Scientist: The target is a toxin from Actinomycetota, possibly just one domain of it.

Target sequence: MAIEWATSADKHGIDRDDALHAIENAVYVEQEFDEPRVPGHSKPWLFIGPPRTLGGPLLEVMVEIVPPRGMVVFHVMQARQKHLDRMKDQP

Starting minibinder sequence: NPPIPLTEEQRKQHEEFLKQLDELEKLAKKKFKKDKPEYKRMSKNLKFARKFLKIAEEDAKYVDFAFYLVIIIIKITIKIIKAKKQ

Structure prediction before any mutation:
């Protein structure tokens, strides 16, 4: 399994194991939710999910998924309201 | 590069995943209107999971990543189906 981490994924000091926990236990996923991070790359996926600590704040994790090989995690932080709203604005 | 066939254990798991995806799609169709954004997103995710299972079946080199994503998609789909409002 090829999970790669861009340096930008560490910017907000979230442990990579918490980011993985959020992906693996996500409560929300949206394919191709935004423009590509870098021109020519695939549109990213958004995962919203919990950290390993029970009751901890939800994390937003942004990932480039590149079939067939793997993913690049490029953004991890405590979920911002603008992305939490995507979960509520699903009529 | 010659493709690597699935092991017997991997093939059994692959078949079980396909069965689970079929069951989840049936449940989703039963509980959600097809025009709803949540159903469309869930349907898109299930379709993507099937694509990864096909990739792994064609070359087991990709089986670990494929199964990883398929498990995540199955877990999220179950949560969405179980979370219906009363």

Colleague: All the structures and binding effects we discuss are computed predictions, not laboratory measurements.

Scientist: The first mutant changes binder arginine 41 to lysine. In helix 2, the arginine rests against target Tyr28 and Glu30. If I drop this mutant, am I missing a better binder?

Colleague: No, drop it; predicted binding declines. Lysine forms hydrogen bonds to target Tyr28 and the Arg86 backbone, plus a salt bridge to Asp89. However, binder Lys44 and Phe65 lose contacts, which may outweigh those gains. The starting design remains the running best.

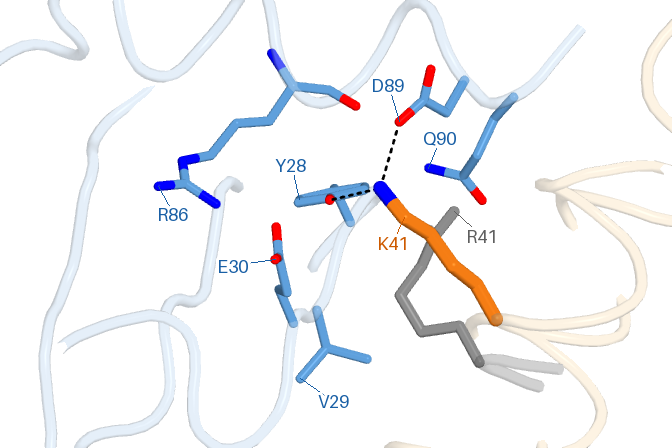
Binder arginine 41 (gray) to lysine (orange), with target residues in blue, including Tyr28, Glu30, Arg86 and Asp89. These views use one predicted model apiece and draw its polar contacts as dashes; a bond that most other predictions lack is treated as absent in the text.

Scientist: Binder Pro37, also in helix 2, only grazes target Gln90 and Pro91. Is the proline 37 to alanine mutant going to bind worse?

Colleague: Yes, far worse in the prediction. Alanine just brushes target Gln90, while binder Arg41, Lys75 and Lys79 lose contacts. Proline's own light contact doesn't explain this; perhaps its rigid ring helps position the helix.

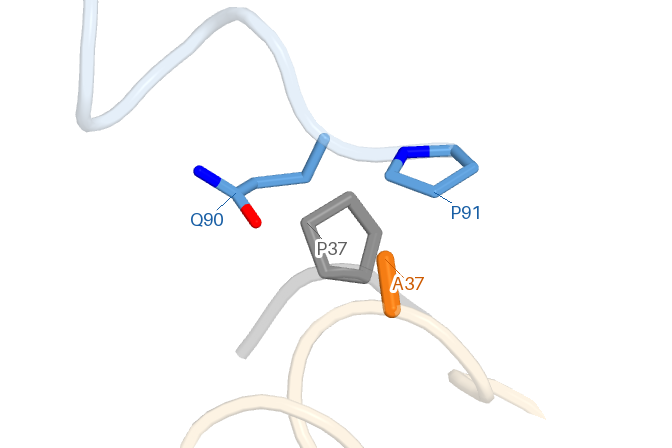
Proline 37 to alanine near target Gln90 and Pro91, with the old binder overlaid on the new pose.

Scientist: In helix 3, binder Leu69 touches target Ile65. True or false: leucine 69 to methionine makes a weaker binder.

Colleague: False, it is predicted to be stronger. Methionine keeps target Ile65 and also reaches Trp45, so its longer, flexible chain probably fits this hydrophobic patch better. Met69 joins the running best.

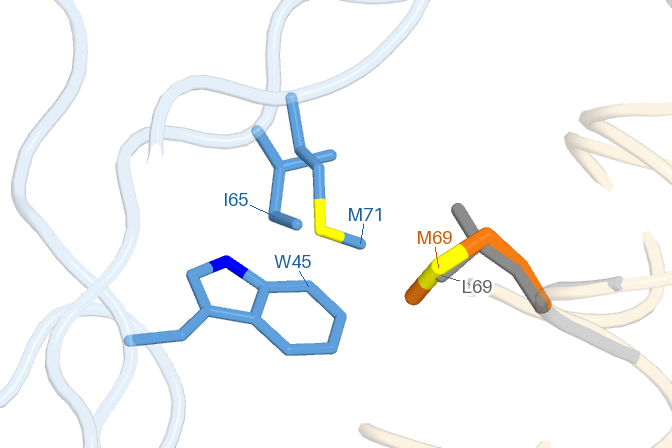
Leucine 69 to methionine, with target Trp45, Ile65 and Met71.

Scientist: Binder Phe65 lies against target Met1, Arg69, Gly70 and Met71. Phenylalanine 65 to alanine: good idea or bad idea for binding?

Colleague: Bad idea; predicted binding drops sharply. The binder can no longer be placed reliably on the target. The ring likely anchors helix 3, covering a surface that a methyl group cannot.

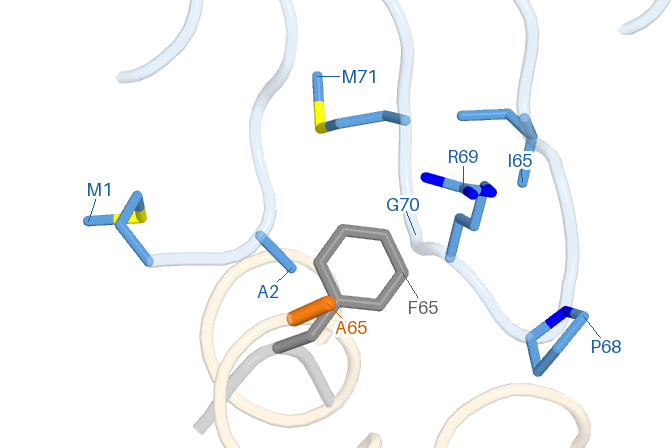
Phenylalanine 65 to alanine, with target residues including Met1, Arg69, Gly70 and Met71.

Scientist: One turn along, binder Tyr68 contacts target Met1 and Glu24, hydrogen bonding to the latter. Evaluate tyrosine 68 to arginine: better, worse or equivalent?

Colleague: A much worse binder, as modelled, with no dependable bound arrangement. Arginine could in principle pair with a glutamate, so I infer that this site needs the aromatic ring's packing too.

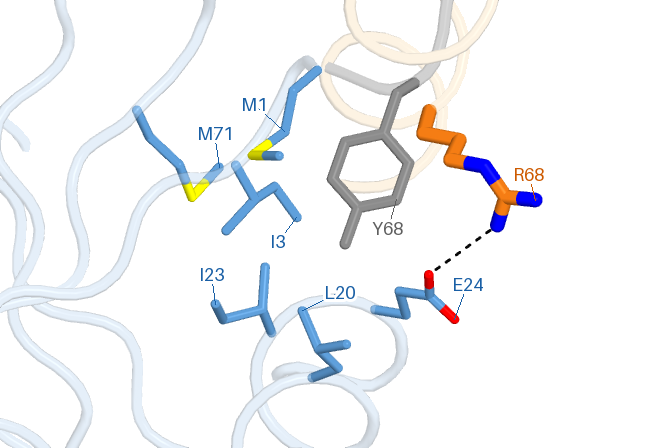
Tyrosine 68 to arginine, with target residues including Met1, Ile3, Glu24 and Met71.

Scientist: In the running best, binder Pro37 lightly touches target Pro91. Would you classify proline 37 to tyrosine as affinity-enhancing, affinity-reducing or neutral?

Colleague: Affinity-reducing, by prediction. The large ring still only skims target Pro91. Some contacts appear elsewhere, but binder Arg41 loses target Glu30, and binder Lys44 loses target Gln31. Again, proline may matter for backbone shape.

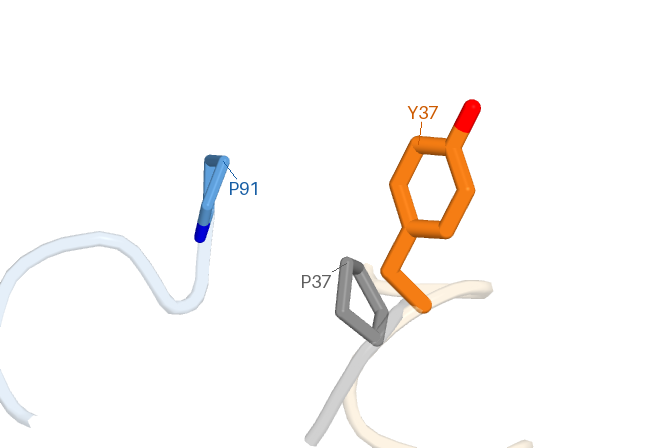
Proline 37 to tyrosine, beside target Pro91.

Scientist: Binder Arg41 still leans on target Tyr28 and Glu30. I'm tempted to drop arginine 41 to glutamine from the panel. Would I miss a better binder?

Colleague: No, drop it; computed binding declines steeply. Glutamine hydrogen bonds to the target's Val29 backbone, but the old packing goes, as does binder Lys44's salt bridge to target Glu32. A shorter, neutral side chain seems a poor substitute near these acidic residues.

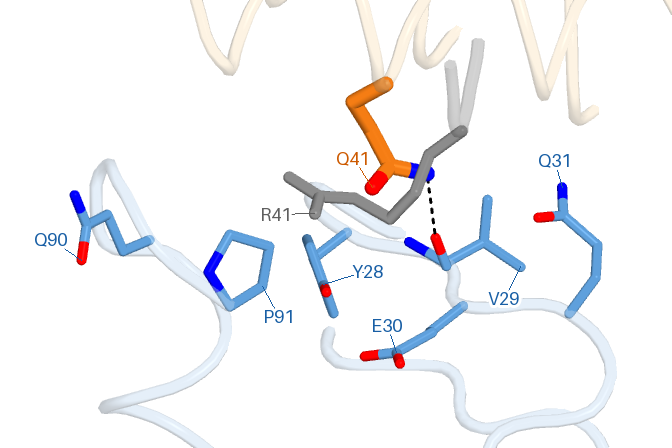
Arginine 41 to glutamine, with target residues including Tyr28, Val29 and Glu30.

Scientist: Binder Ile55, in helix 2, sits against target Pro68. Will isoleucine 55 to leucine make binding worse?

Colleague: Yes, it is expected to. Leucine only grazes target Pro67, and despite gains elsewhere, binder Phe65 loses target Arg69 and Met71. The two side chains are the same size, so the position of the branch probably matters.

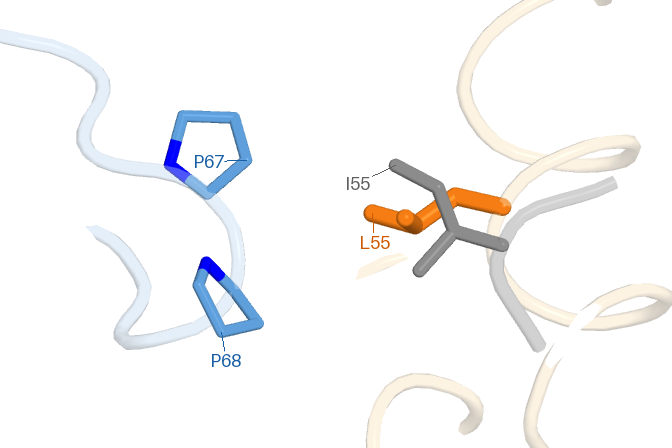
Isoleucine 55 to leucine, with target Pro67 and Pro68.

Scientist: Binder Ile76, in helix 3, meets target Val29. True or false: isoleucine 76 to asparagine weakens binding.

Colleague: False, modelled binding strengthens. Asparagine keeps the contact with target Val29 and hydrogen bonds to the backbone of Ala26 and Val27. Its amide likely satisfies backbone groups that isoleucine cannot. Binder Arg41 also gains a salt bridge to target Asp89. The running best now carries Met69 and Asn76.

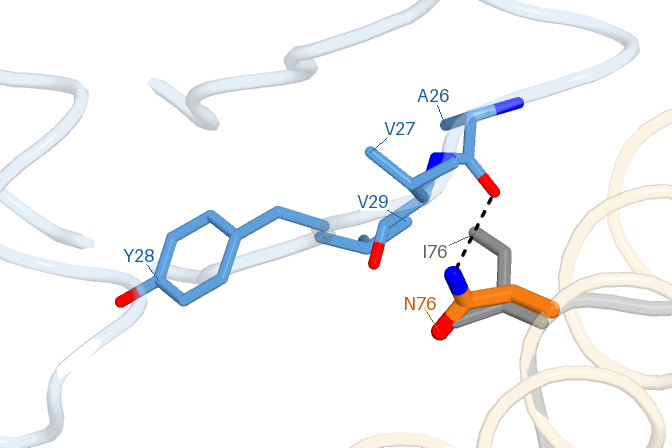
Isoleucine 76 to asparagine, with target Ala26, Val27, Tyr28 and Val29.

Scientist: From helix 2, binder Asn45 hydrogen bonds to target Gln31 and the Val29 backbone. Is asparagine 45 to methionine a good idea or a bad one?

Colleague: A bad one; predicted affinity falls a long way. Methionine finds no lasting contact, and the binder sits differently. Its side chain cannot replace the amide's hydrogen bonds, which presumably align the helix with this target strand.

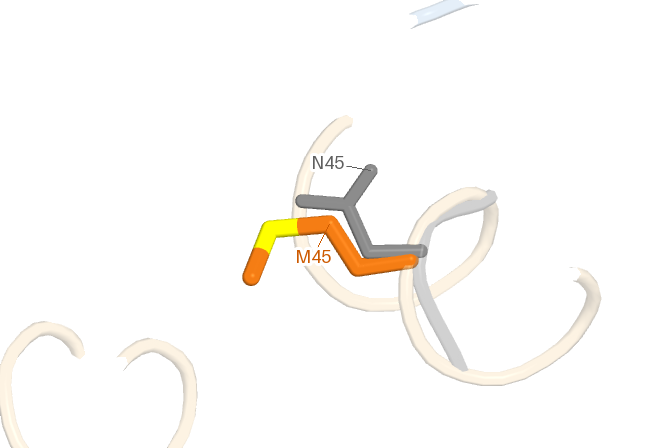
Asparagine 45 to methionine, with the old binder overlaid on the new pose and no target residue close enough to draw.

Scientist: Binder Arg41 now engages target Tyr28, Glu30 and Asp89. How do you evaluate arginine 41 to methionine: better, worse or equivalent?

Colleague: Far worse, according to the prediction. The binding arrangement changes, and methionine has no stable target partner. Since lysine and glutamine also fall short, the site seems to want arginine's combination of reach, charge and a flat guanidinium group.

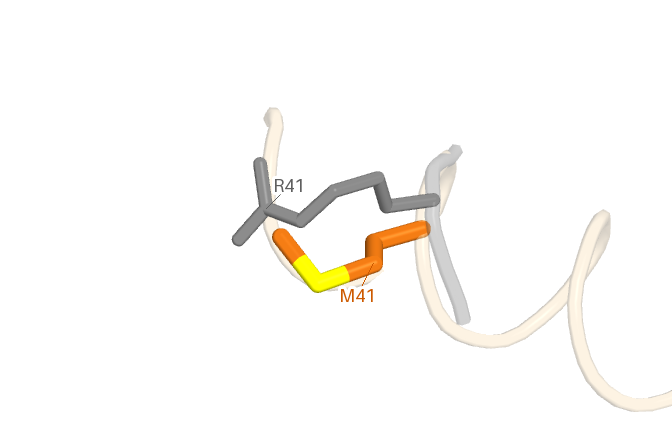
Arginine 41 to methionine, with the old binder superimposed on the new pose and no target residue within drawing range.

Scientist: Back to binder Phe65, on target Met1, Arg69, Gly70 and Met71. Classify phenylalanine 65 to histidine: enhancing, reducing or neutral?

Colleague: Strongly affinity-reducing, as computed. The binder shifts, with histidine touching target Met1, Trp45 and Ile65 and hydrogen bonding to the Gly70 backbone. A smaller, more polar ring may be unable to hold the original placement.

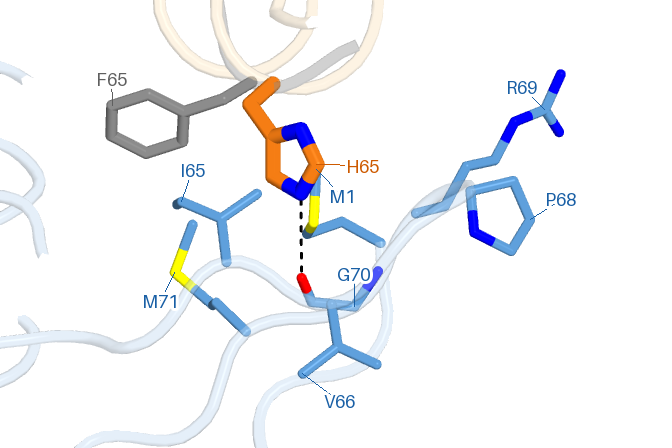
Phenylalanine 65 to histidine near target Met1, Ile65 and Gly70, with the old binder overlaid on the new pose.

Scientist: Binder Glu38, in helix 2, lies near target Asp89, which is also negative. Would dropping glutamate 38 to valine mean missing a better binder?

Colleague: Yes, keep it; it is predicted to bind better. Valine nestles against target Asp89 and Gln90, and its backbone hydrogen bonds to Asp89. Binder Phe32 also picks up target Pro91. Relief of repulsion and added packing may both contribute. Val38 joins Met69 and Asn76 in the running best.

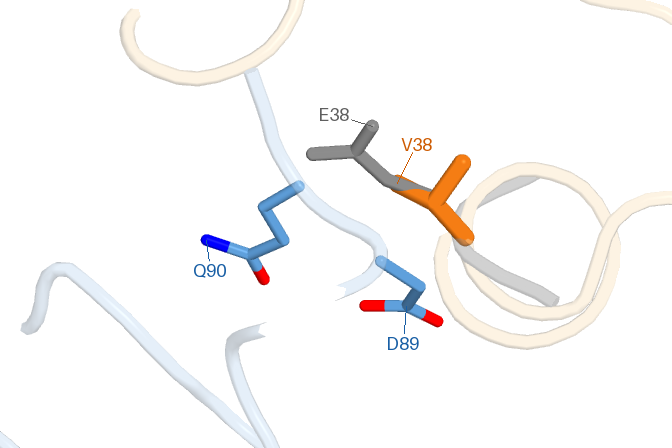
Glutamate 38 to valine, with target Asp89 and Gln90.

Scientist: With that valine against target Asp89 and Gln90, is the valine 38 to alanine mutant going to bind worse?

Colleague: Yes, predicted binding is much worse. Alanine merely brushes target Gln90, the backbone hydrogen bond disappears, and binder Pro37 and Ile80 lose their hold on the target's tail. Removing the negative charge is apparently only part of valine's benefit; its bulk seems to count too.

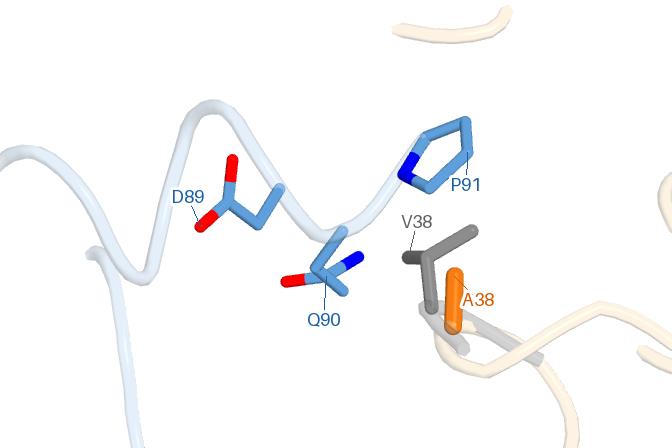
Valine 38 to alanine, with target Asp89, Gln90 and Pro91.

Scientist: Binder Tyr62, in helix 3, rests on target Pro68. True or false: tyrosine 62 to tryptophan gives a weaker binder.

Colleague: False; computed binding barely shifts. Tryptophan keeps target Pro68 and adds Arg69, while binder Lys84 loses target Pro91. Either ring seems adequate against this loop, and the running best keeps tyrosine.

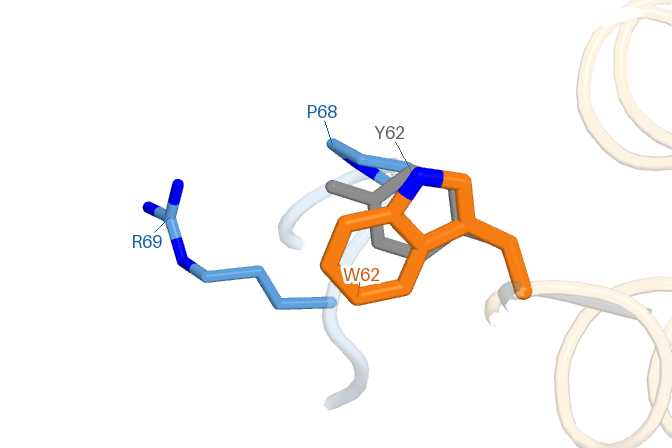
Tyrosine 62 to tryptophan, with target Pro68 and Arg69.

Scientist: Binder Phe65 now touches target Met1, Ile65 and the stretch from Pro68 to Met71. Phenylalanine 65 to tyrosine: good idea or bad?

Colleague: Neither, really. Predicted binding holds steady. Tyrosine hydrogen bonds to the backbone of target Val66 and Gly70 but gives up Ile65 and Met71. Unlike alanine and histidine, it preserves the six-membered ring, probably the essential feature. Phenylalanine stays.

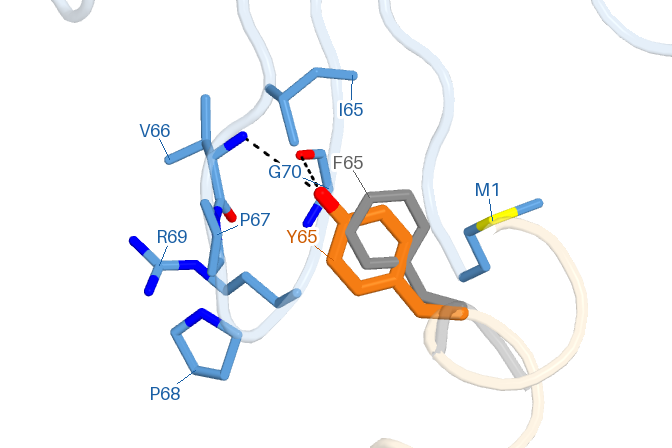
Phenylalanine 65 to tyrosine, with target residues including Met1, Val66, Pro68 and Gly70.

Scientist: Binder Asn76 bonds to the backbone of target Ala26 and Val27 and touches Val29. Evaluate asparagine 76 to lysine: better, worse or equivalent?

Colleague: Worse by a wide margin, as modelled. The binder settles differently, and lysine hydrogen bonds to target Asn25 instead. Polarity alone seems insufficient: a short amide can both donate and accept hydrogen bonds, whereas lysine's long side chain only donates.

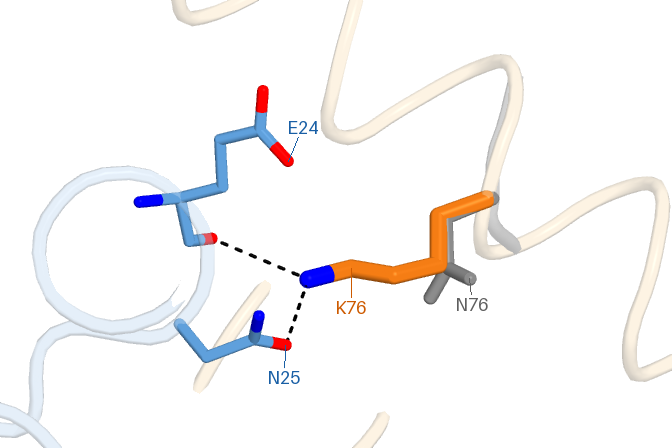
Asparagine 76 to lysine near target Glu24 and Asn25, with the old binder overlaid on the new pose.

Scientist: Farther along helix 3, binder Lys79 skims target Asn25, Ala26 and Val27. Is lysine 79 to arginine affinity-enhancing, affinity-reducing or neutral?

Colleague: Neutral in the prediction. Arginine settles against target Val27, but the charge is unchanged and that contact apparently adds little. The running best keeps lysine.

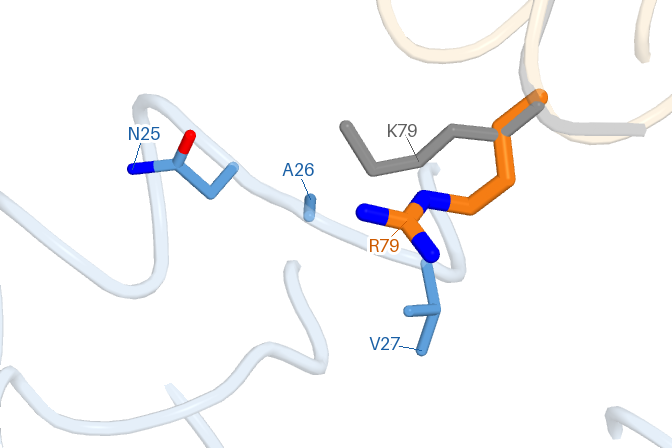
Lysine 79 to arginine, with target Asn25, Ala26 and Val27.

Scientist: Binder Lys75, on the same helix, hydrogen bonds to target Asn25 and the Glu24 backbone. If I drop lysine 75 to tyrosine, do I miss a better binder?

Colleague: No, drop it; expected binding declines greatly. Tyrosine makes no consistent contact, and the binder moves. A rigid ring probably cannot reach these partners at the end of the target's helix as flexible lysine does.

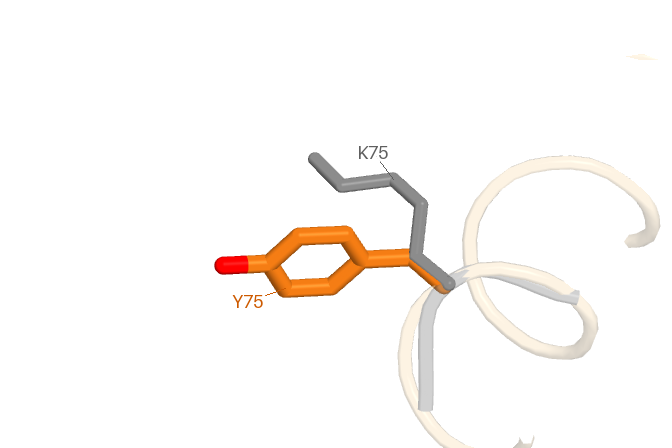
Lysine 75 to tyrosine, with the old binder overlaid on the new pose and no target residue near enough to show.

Scientist: Which design ranks best overall?

Colleague: The one combining leucine 69 to methionine, isoleucine 76 to asparagine and glutamate 38 to valine. Its predicted binding is far better than the starting design's, and its interface is modelled with confidence.

Final sequence: NPPIPLTEEQRKQHEEFLKQLDELEKLAKKKFKKDKPVYKRMSKNLKFARKFLKIAEEDAKYVDFAFYMVIIIIKNTIKIIKAKKQ

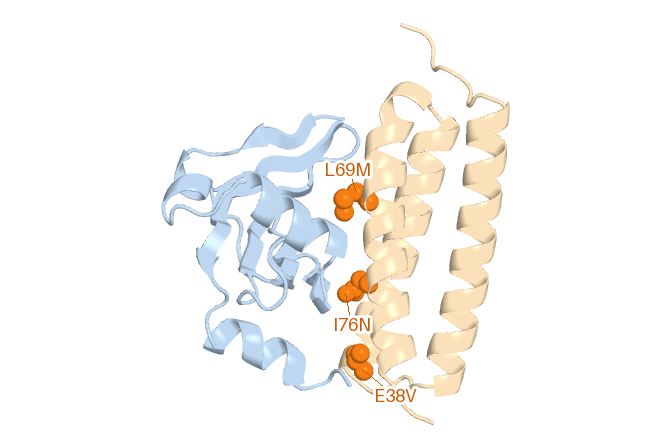
The whole final complex, with the target pale blue, the binder pale orange and side chains that differ from the start as orange spheres.

Scientist: So what does this target want from a binder?

Colleague: On binder helix 3, the predictions favor phenylalanine or tyrosine at 65, against target Met1 and the turn around Gly70. They favor tyrosine at 68, beside target Glu24, and methionine at 69, reaching target Trp45 and Ile65. Either tyrosine or tryptophan serves at 62. Farther along, the preference turns polar, with binder Lys75 and Asn76 hydrogen bonding to the target's backbone.

On helix 2, they favor Arg41 against target Tyr28, Glu30 and Asp89, and Asn45 bonding to target Val29 and Gln31. Shape seems to matter at binder Pro37 and Ile55, and also at Val38, which packs against the target's tail.

They disfavor a negative charge facing target Asp89, shrinking binder Val38 or Phe65, trading Tyr68 or Asn76 for a long, positive side chain, and replacing Arg41, Asn45 or Lys75 with residues that cannot reproduce their polar contacts.